Antibody Fv variants against 30S ribosomal protein S15 from Halobacteria

Target sequence: MEERVVELAEAGHSPSEIGVKLRDEGVNGTPVPDVSLATGKKVTEILEEHDAEPELPEDLRNLMERAVRLREHMDENPGDHQNKRALQNSEAKIRRLVDYYRGDELDETFTYSYDAAVDLLE

Starting Fv, numbered sequentially along each chain: VH: QVQLQQSGPEDVKPGASVKISCKASGYSIDDDDFMWNWVKQSPGKGLEWLAHIVFGEFAQYNPSLKSRATLTVDKSSSTVYLELRSLTSEDSSVYYCARLNLGSSDGRNFYWGQGTTVTVSS VL: DIVMTQTPSSLPVSLGDQASISCRSSQSYKRRGGKPYLEWYLQKPGQSPKLLIYKISNRASGVPDRFSGSGSGTDFTLKISRVEAEDLGIYYCFQILRNLVTFGAGTKLELK

The structures and every effect on binding described here are a structure prediction model's presumably sensible guesses, and nothing has been measured.

1. The first mutant swaps heavy-chain D to E at position 33 and Q to I at position 60, and it ranks better than the starting design. In CDR-H2, Q60 hydrogen-bonds to target Y101 and the backbone of E58. I60 gives up those bonds but lies against target P57, E58 and D59, a plausible fit for a branched hydrocarbon. In CDR-H1, E33 only grazes target R96, where D33 has a salt bridge. Elsewhere, light-chain R31 gains a salt bridge to target E55 and a bond to the E53 backbone, while heavy-chain R108 loses its bond to the target Y100 backbone. Neither swap can be credited alone. Both go into the parent, the best design so far.

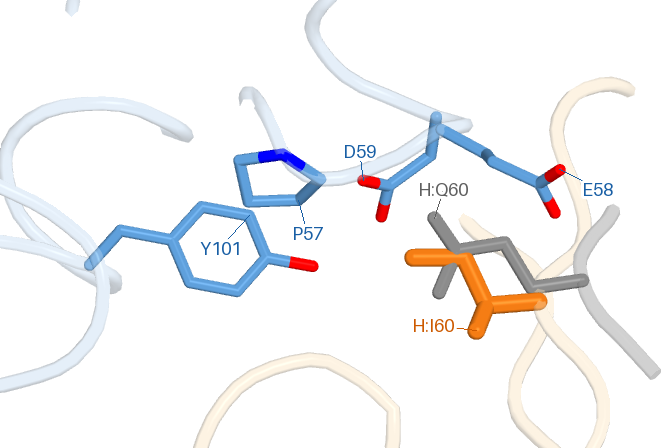
Heavy-chain Q to I at position 60 near target P57, E58, D59 and Y101, with the old side chain gray, the new one orange and target residues blue. Dashes in these pictures mark polar contacts in a single prediction; only those that persist from model to model count as bonds in the text.

2. Next come heavy-chain D to N at position 32 and light-chain R to L at position 31. The modelled interaction gets weaker. Both swaps remove a charge that has a partner. N32 still touches target K93 but loses the salt bridge and backbone hydrogen bond that D32 makes with R96. In CDR-L1, R31 bridges to target E55 and bonds to the backbones of D51 and E53, whereas L31 finds no lasting contact. Either loss could explain the drop, and the parent stays.

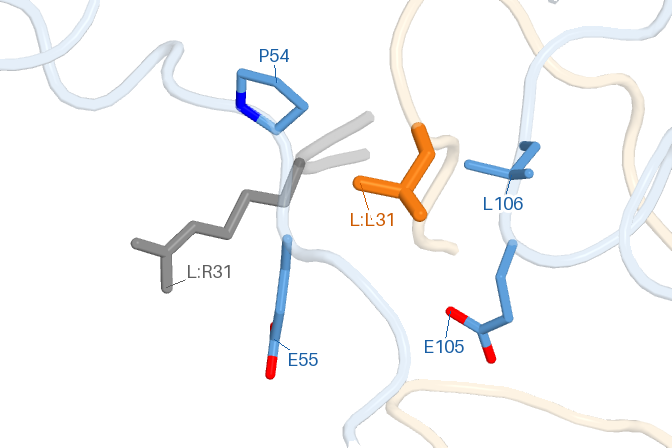
Light-chain R to L at position 31, with the old binder overlaid on the new pose, near target P54, E55, E105 and L106.

3. Changing light-chain Y to R at position 37 and L to F at position 97 leaves the ranking about level. R37 keeps the tyrosine's contact with target D104 and adds a salt bridge to it, plus a hydrogen bond to the target Y100 backbone. In CDR-L3, position 97 merely skims target E105 with either side chain. The added bonds bring no evident gain, perhaps because burying charges has its own cost. Neither swap is kept.

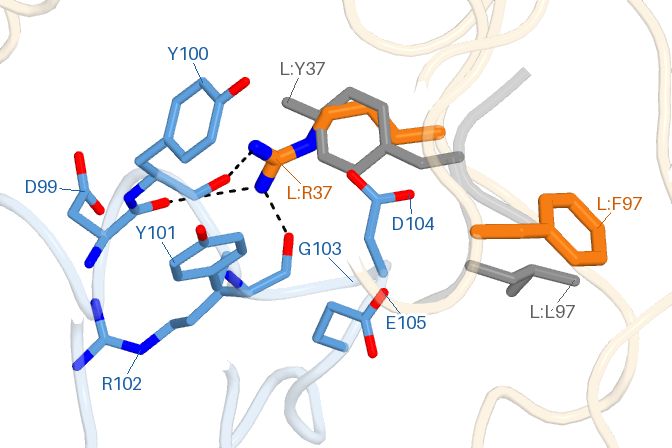
Light-chain Y to R at position 37 and L to F at position 97, beside the target stretch from D99 to E105.

4. With heavy-chain F to Y at both positions 55 and 58, the mutant ranks much like the parent. These CDR-H2 rings rest on target helices. Y55 stays against target L63 and K93, trading contact with L97 for a hydrogen bond to the K93 backbone. Y58 still covers target D59, N62 and L63, and now hydrogen-bonds to R66. The hydroxyls seem to be accommodated without adding much, so the parent keeps its phenylalanines.

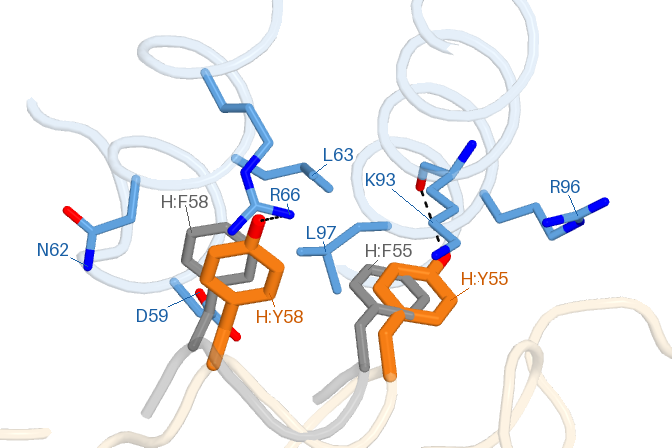
Heavy-chain F to Y at positions 55 and 58, with target D59, N62, L63, R66, K93, R96 and L97.

5. This mutant pairs heavy-chain F to Y at position 58 with light-chain N to Y at position 99. The modelled interaction holds steady. Y58 again bonds to target R66. In CDR-L3, N99 hardly reaches the target, while Y99 spreads across target E55, P57, Y101 and E105. The contacts do not explain why that extra coverage earns nothing, and the parent is unchanged.

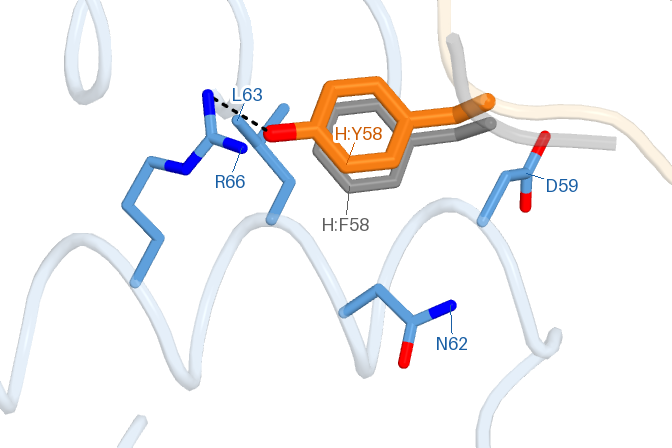
Heavy-chain F to Y at position 58, next to target D59, N62, L63 and R66.

6. Heavy-chain I to T at position 60, together with light-chain Y to S at position 37, ranks worse. The smaller, more polar T60 leaves target P57 and E58 and only brushes D59. S37 stays against target D104 and adds a hydrogen bond to it. Light-chain R31 also loses its links to target E53 and E55. The lost packing at position 60 looks the likelier cause, though the swaps are not separated. Both are dropped.

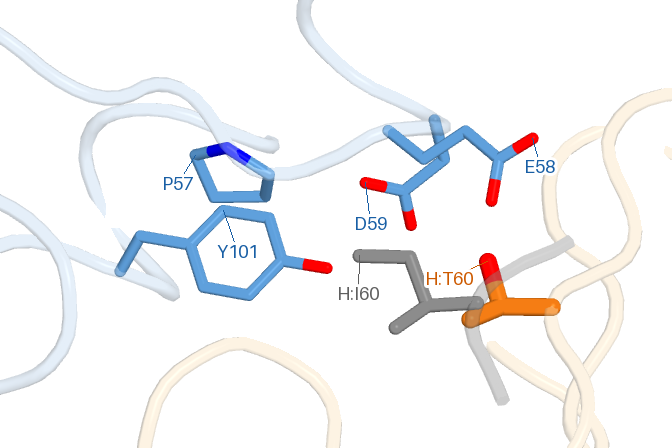
Heavy-chain I to T at position 60, alongside target P57, E58, D59 and Y101.

7. Three heavy-chain swaps arrive together: V to I at position 54, F to Y at position 55 and F to N at position 58. The result ranks far worse, and the model cannot place the Fv reliably, so there are no new contacts to read. In the parent, V54 touches target D59 and L97, and the two rings flank L63. Y55 is tolerated in mutant 4, so suspicion falls on the loss of the ring at 58 or on crowding by I54. The parent stands.

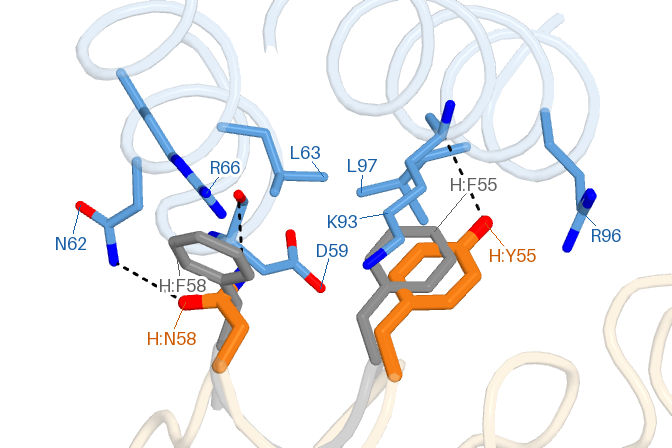
Heavy-chain F to N at position 58 and F to Y at position 55, with target D59, N62, L63, R66, K93, R96 and L97.

8. Light-chain G to A at position 33 and R to D at position 98 make no real difference to the ranking. Position 33 stays at the fringe, near target E10 before and A11 after. Position 98 hydrogen-bonds to target E105 through its own backbone, which D supplies just as R does. That probably explains why reversing the charge is tolerated beside an acidic loop. The swaps are not carried forward.

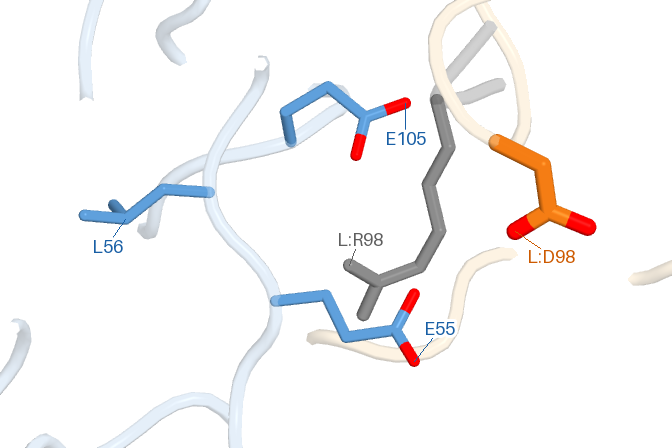
Light-chain R to D at position 98, near target E55, L56 and E105.

9. Here the swaps are heavy-chain F to L at position 55 and light-chain Y to F at position 37. The modelled interaction gets much weaker, with no trustworthy binding arrangement left. In the parent, F55 spans target L63, K93 and L97, and Y37 leans on target D104. Since position 37 accepts even arginine in mutant 3, my guess is that leucine cannot replace the broad, flat ring at 55. The pair is discarded.

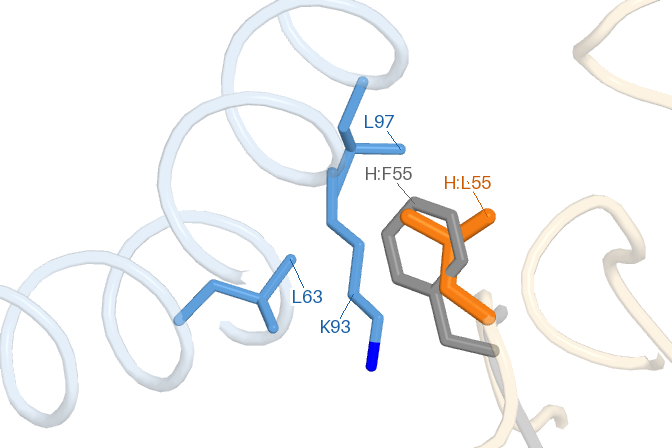
Heavy-chain F to L at position 55, with target L63, K93 and L97.

10. A mutant with light-chain G to V at position 34 and I to K at position 96 ranks better. G34 has no persistent contact, whereas V34 gives CDR-L1 a side chain that sits against target D104. K96 only grazes target Y101 and E105, but its positive charge may suit this acidic region. The loop just before target D104 also gains backbone hydrogen bonds, from heavy-chain R108 to target Y100 and from light-chain K55 to target R102. The gain belongs to the pair, and this becomes the parent.

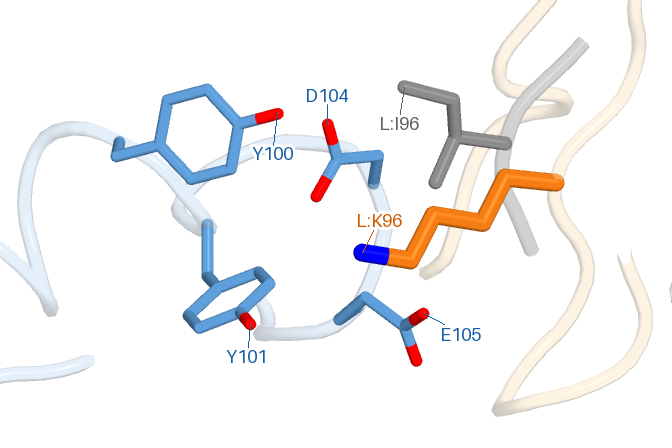
Light-chain I to K at position 96, near target Y100, Y101, D104 and E105.

11. Heavy-chain E to D at position 33 and M to L at position 35, plus light-chain R to K at position 32, give a near tie with the parent. D33 restores the salt bridge to target R96, L35 rests on target Y100 as methionine does, and K32 remains peripheral, near target E10. Each swap preserves its side chain's character, which may be why so little moves. None is adopted.

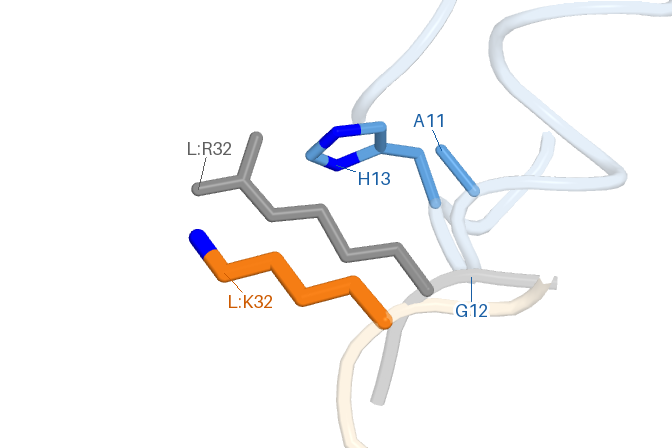
Light-chain R to K at position 32, with the old binder overlaid on the new pose, near target A11, G12 and H13.

12. This mutant carries heavy-chain E to D at position 33, H to R at position 52 and F to M at position 55. It ranks far worse. D33 again bridges to target R96, and R52 turns the histidine's hydrogen bond with target D59 into a salt bridge while also bonding to Y101. M55, however, touches only target K93, leaving L63 and L97. Together with mutant 9, this suggests that position 55 needs a ring, although the long R52 could also be responsible. The parent is retained.

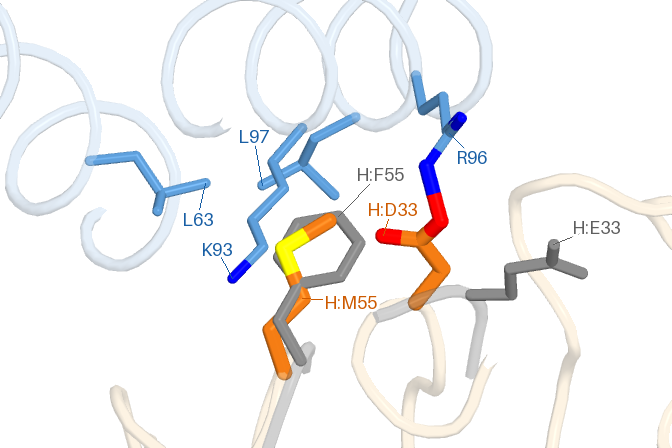
Heavy-chain F to M at position 55 and E to D at position 33, with target L63, K93, R96 and L97.

13. On swapping light-chain G to R at position 33, Y to S at position 37 and R to P at position 98, the modelled interaction gets stronger. R33 reaches target P54, which glycine does not, and S37 hydrogen-bonds to target D104. P98 gives up a salt bridge to target E55 and the backbone bond to E105, but nestles against E55 and P57 and may stiffen CDR-L3. Heavy-chain H52 gains a bond to target Y101, and heavy-chain I60 gains contact with target P57. Less favorably, light-chain E39 comes close to the like charge of target D104. No swap is isolated, but S37 appearing here fits the idea that T60 is the trouble in mutant 6. All three join the parent.

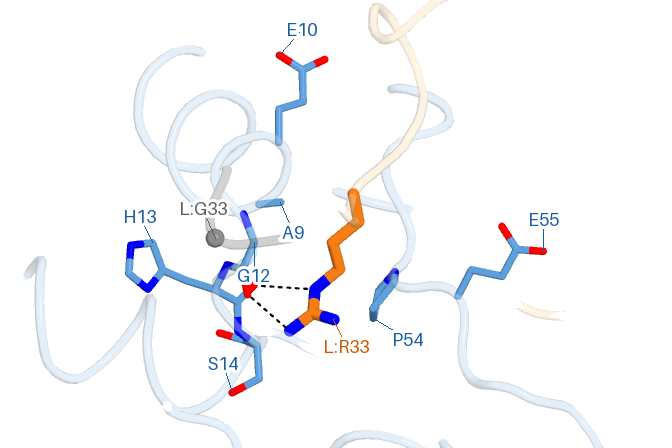
Light-chain G to R at position 33, with the old binder overlaid on the new pose, near target A9, E10, G12, H13, S14, P54 and E55.

14. With heavy-chain R to I at position 108, and light-chain R to M at position 31 and L to V at position 97, the ranking hardly shifts. I108 in CDR-H3 loses the salt bridge to target D104, and M31 loses the one to target D51. Neither finds a stable replacement, and V97 is as marginal as L97. These bridges appear dispensable here, which hints that the heavy-chain D32 swap matters more in mutant 2, though the parents differ. The swaps are not kept.

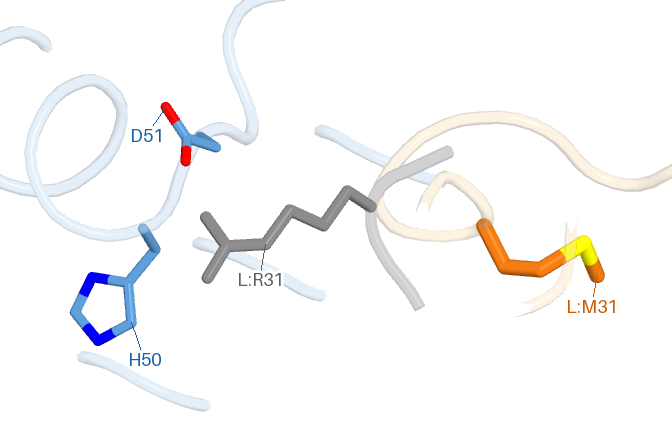
Light-chain R to M at position 31, beside target H50 and D51.

The best design overall is mutant 13, which ranks far better than the start and has a moderately confident predicted interface. It carries heavy-chain E33 and I60 and light-chain R33, V34, S37, K96 and P98.

Its sequence: VH: QVQLQQSGPEDVKPGASVKISCKASGYSIDDDEFMWNWVKQSPGKGLEWLAHIVFGEFAIYNPSLKSRATLTVDKSSSTVYLELRSLTSEDSSVYYCARLNLGSSDGRNFYWGQGTTVTVSS VL: DIVMTQTPSSLPVSLGDQASISCRSSQSYKRRRVKPSLEWYLQKPGQSPKLLIYKISNRASGVPDRFSGSGSGTDFTLKISRVEAEDLGIYYCFQKLPNLVTFGAGTKLELK

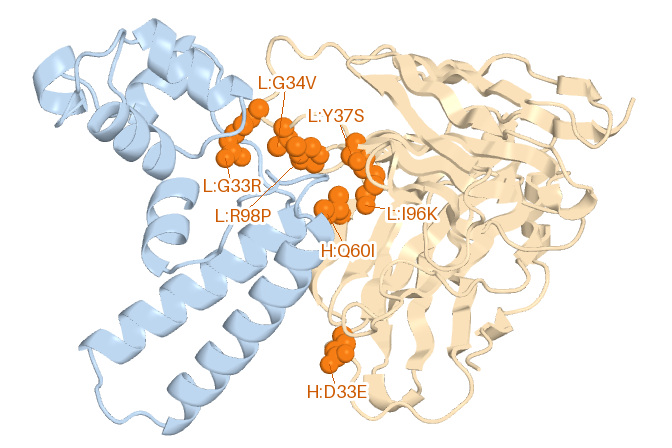
The whole final complex, with the target pale blue, the binder pale orange and side chains that differ from the start as orange spheres.

On the target's helices, the predictions favor aromatic rings at heavy-chain 55 and 58, either F or Y, covering target L63, with 55 also reaching K93. Heavy-chain 60 appears to suit a hydrophobe such as isoleucine against target P57 to D59, while heavy-chain M35, L100 and L102 supply nonpolar contact with target Y100. Heavy-chain H52 hydrogen-bonds to target D59 and Y101, and the acidic heavy-chain D32 and E57 pair with target K93 and R66.

At the target's acidic loops, the favored light chain mixes compact side chains with positive charge: V34, S37 and K96 around target D104 and E105, and R33 and P98 along target P54 to P57. These gains all come in combinations, so individual credit is uncertain. The predictions argue against giving up either CDR-H2 ring, and more tentatively against threonine at heavy-chain 60 or neutralizing heavy-chain D32. They also give little reason to chase extra salt bridges, since mutants that add them often rank no better.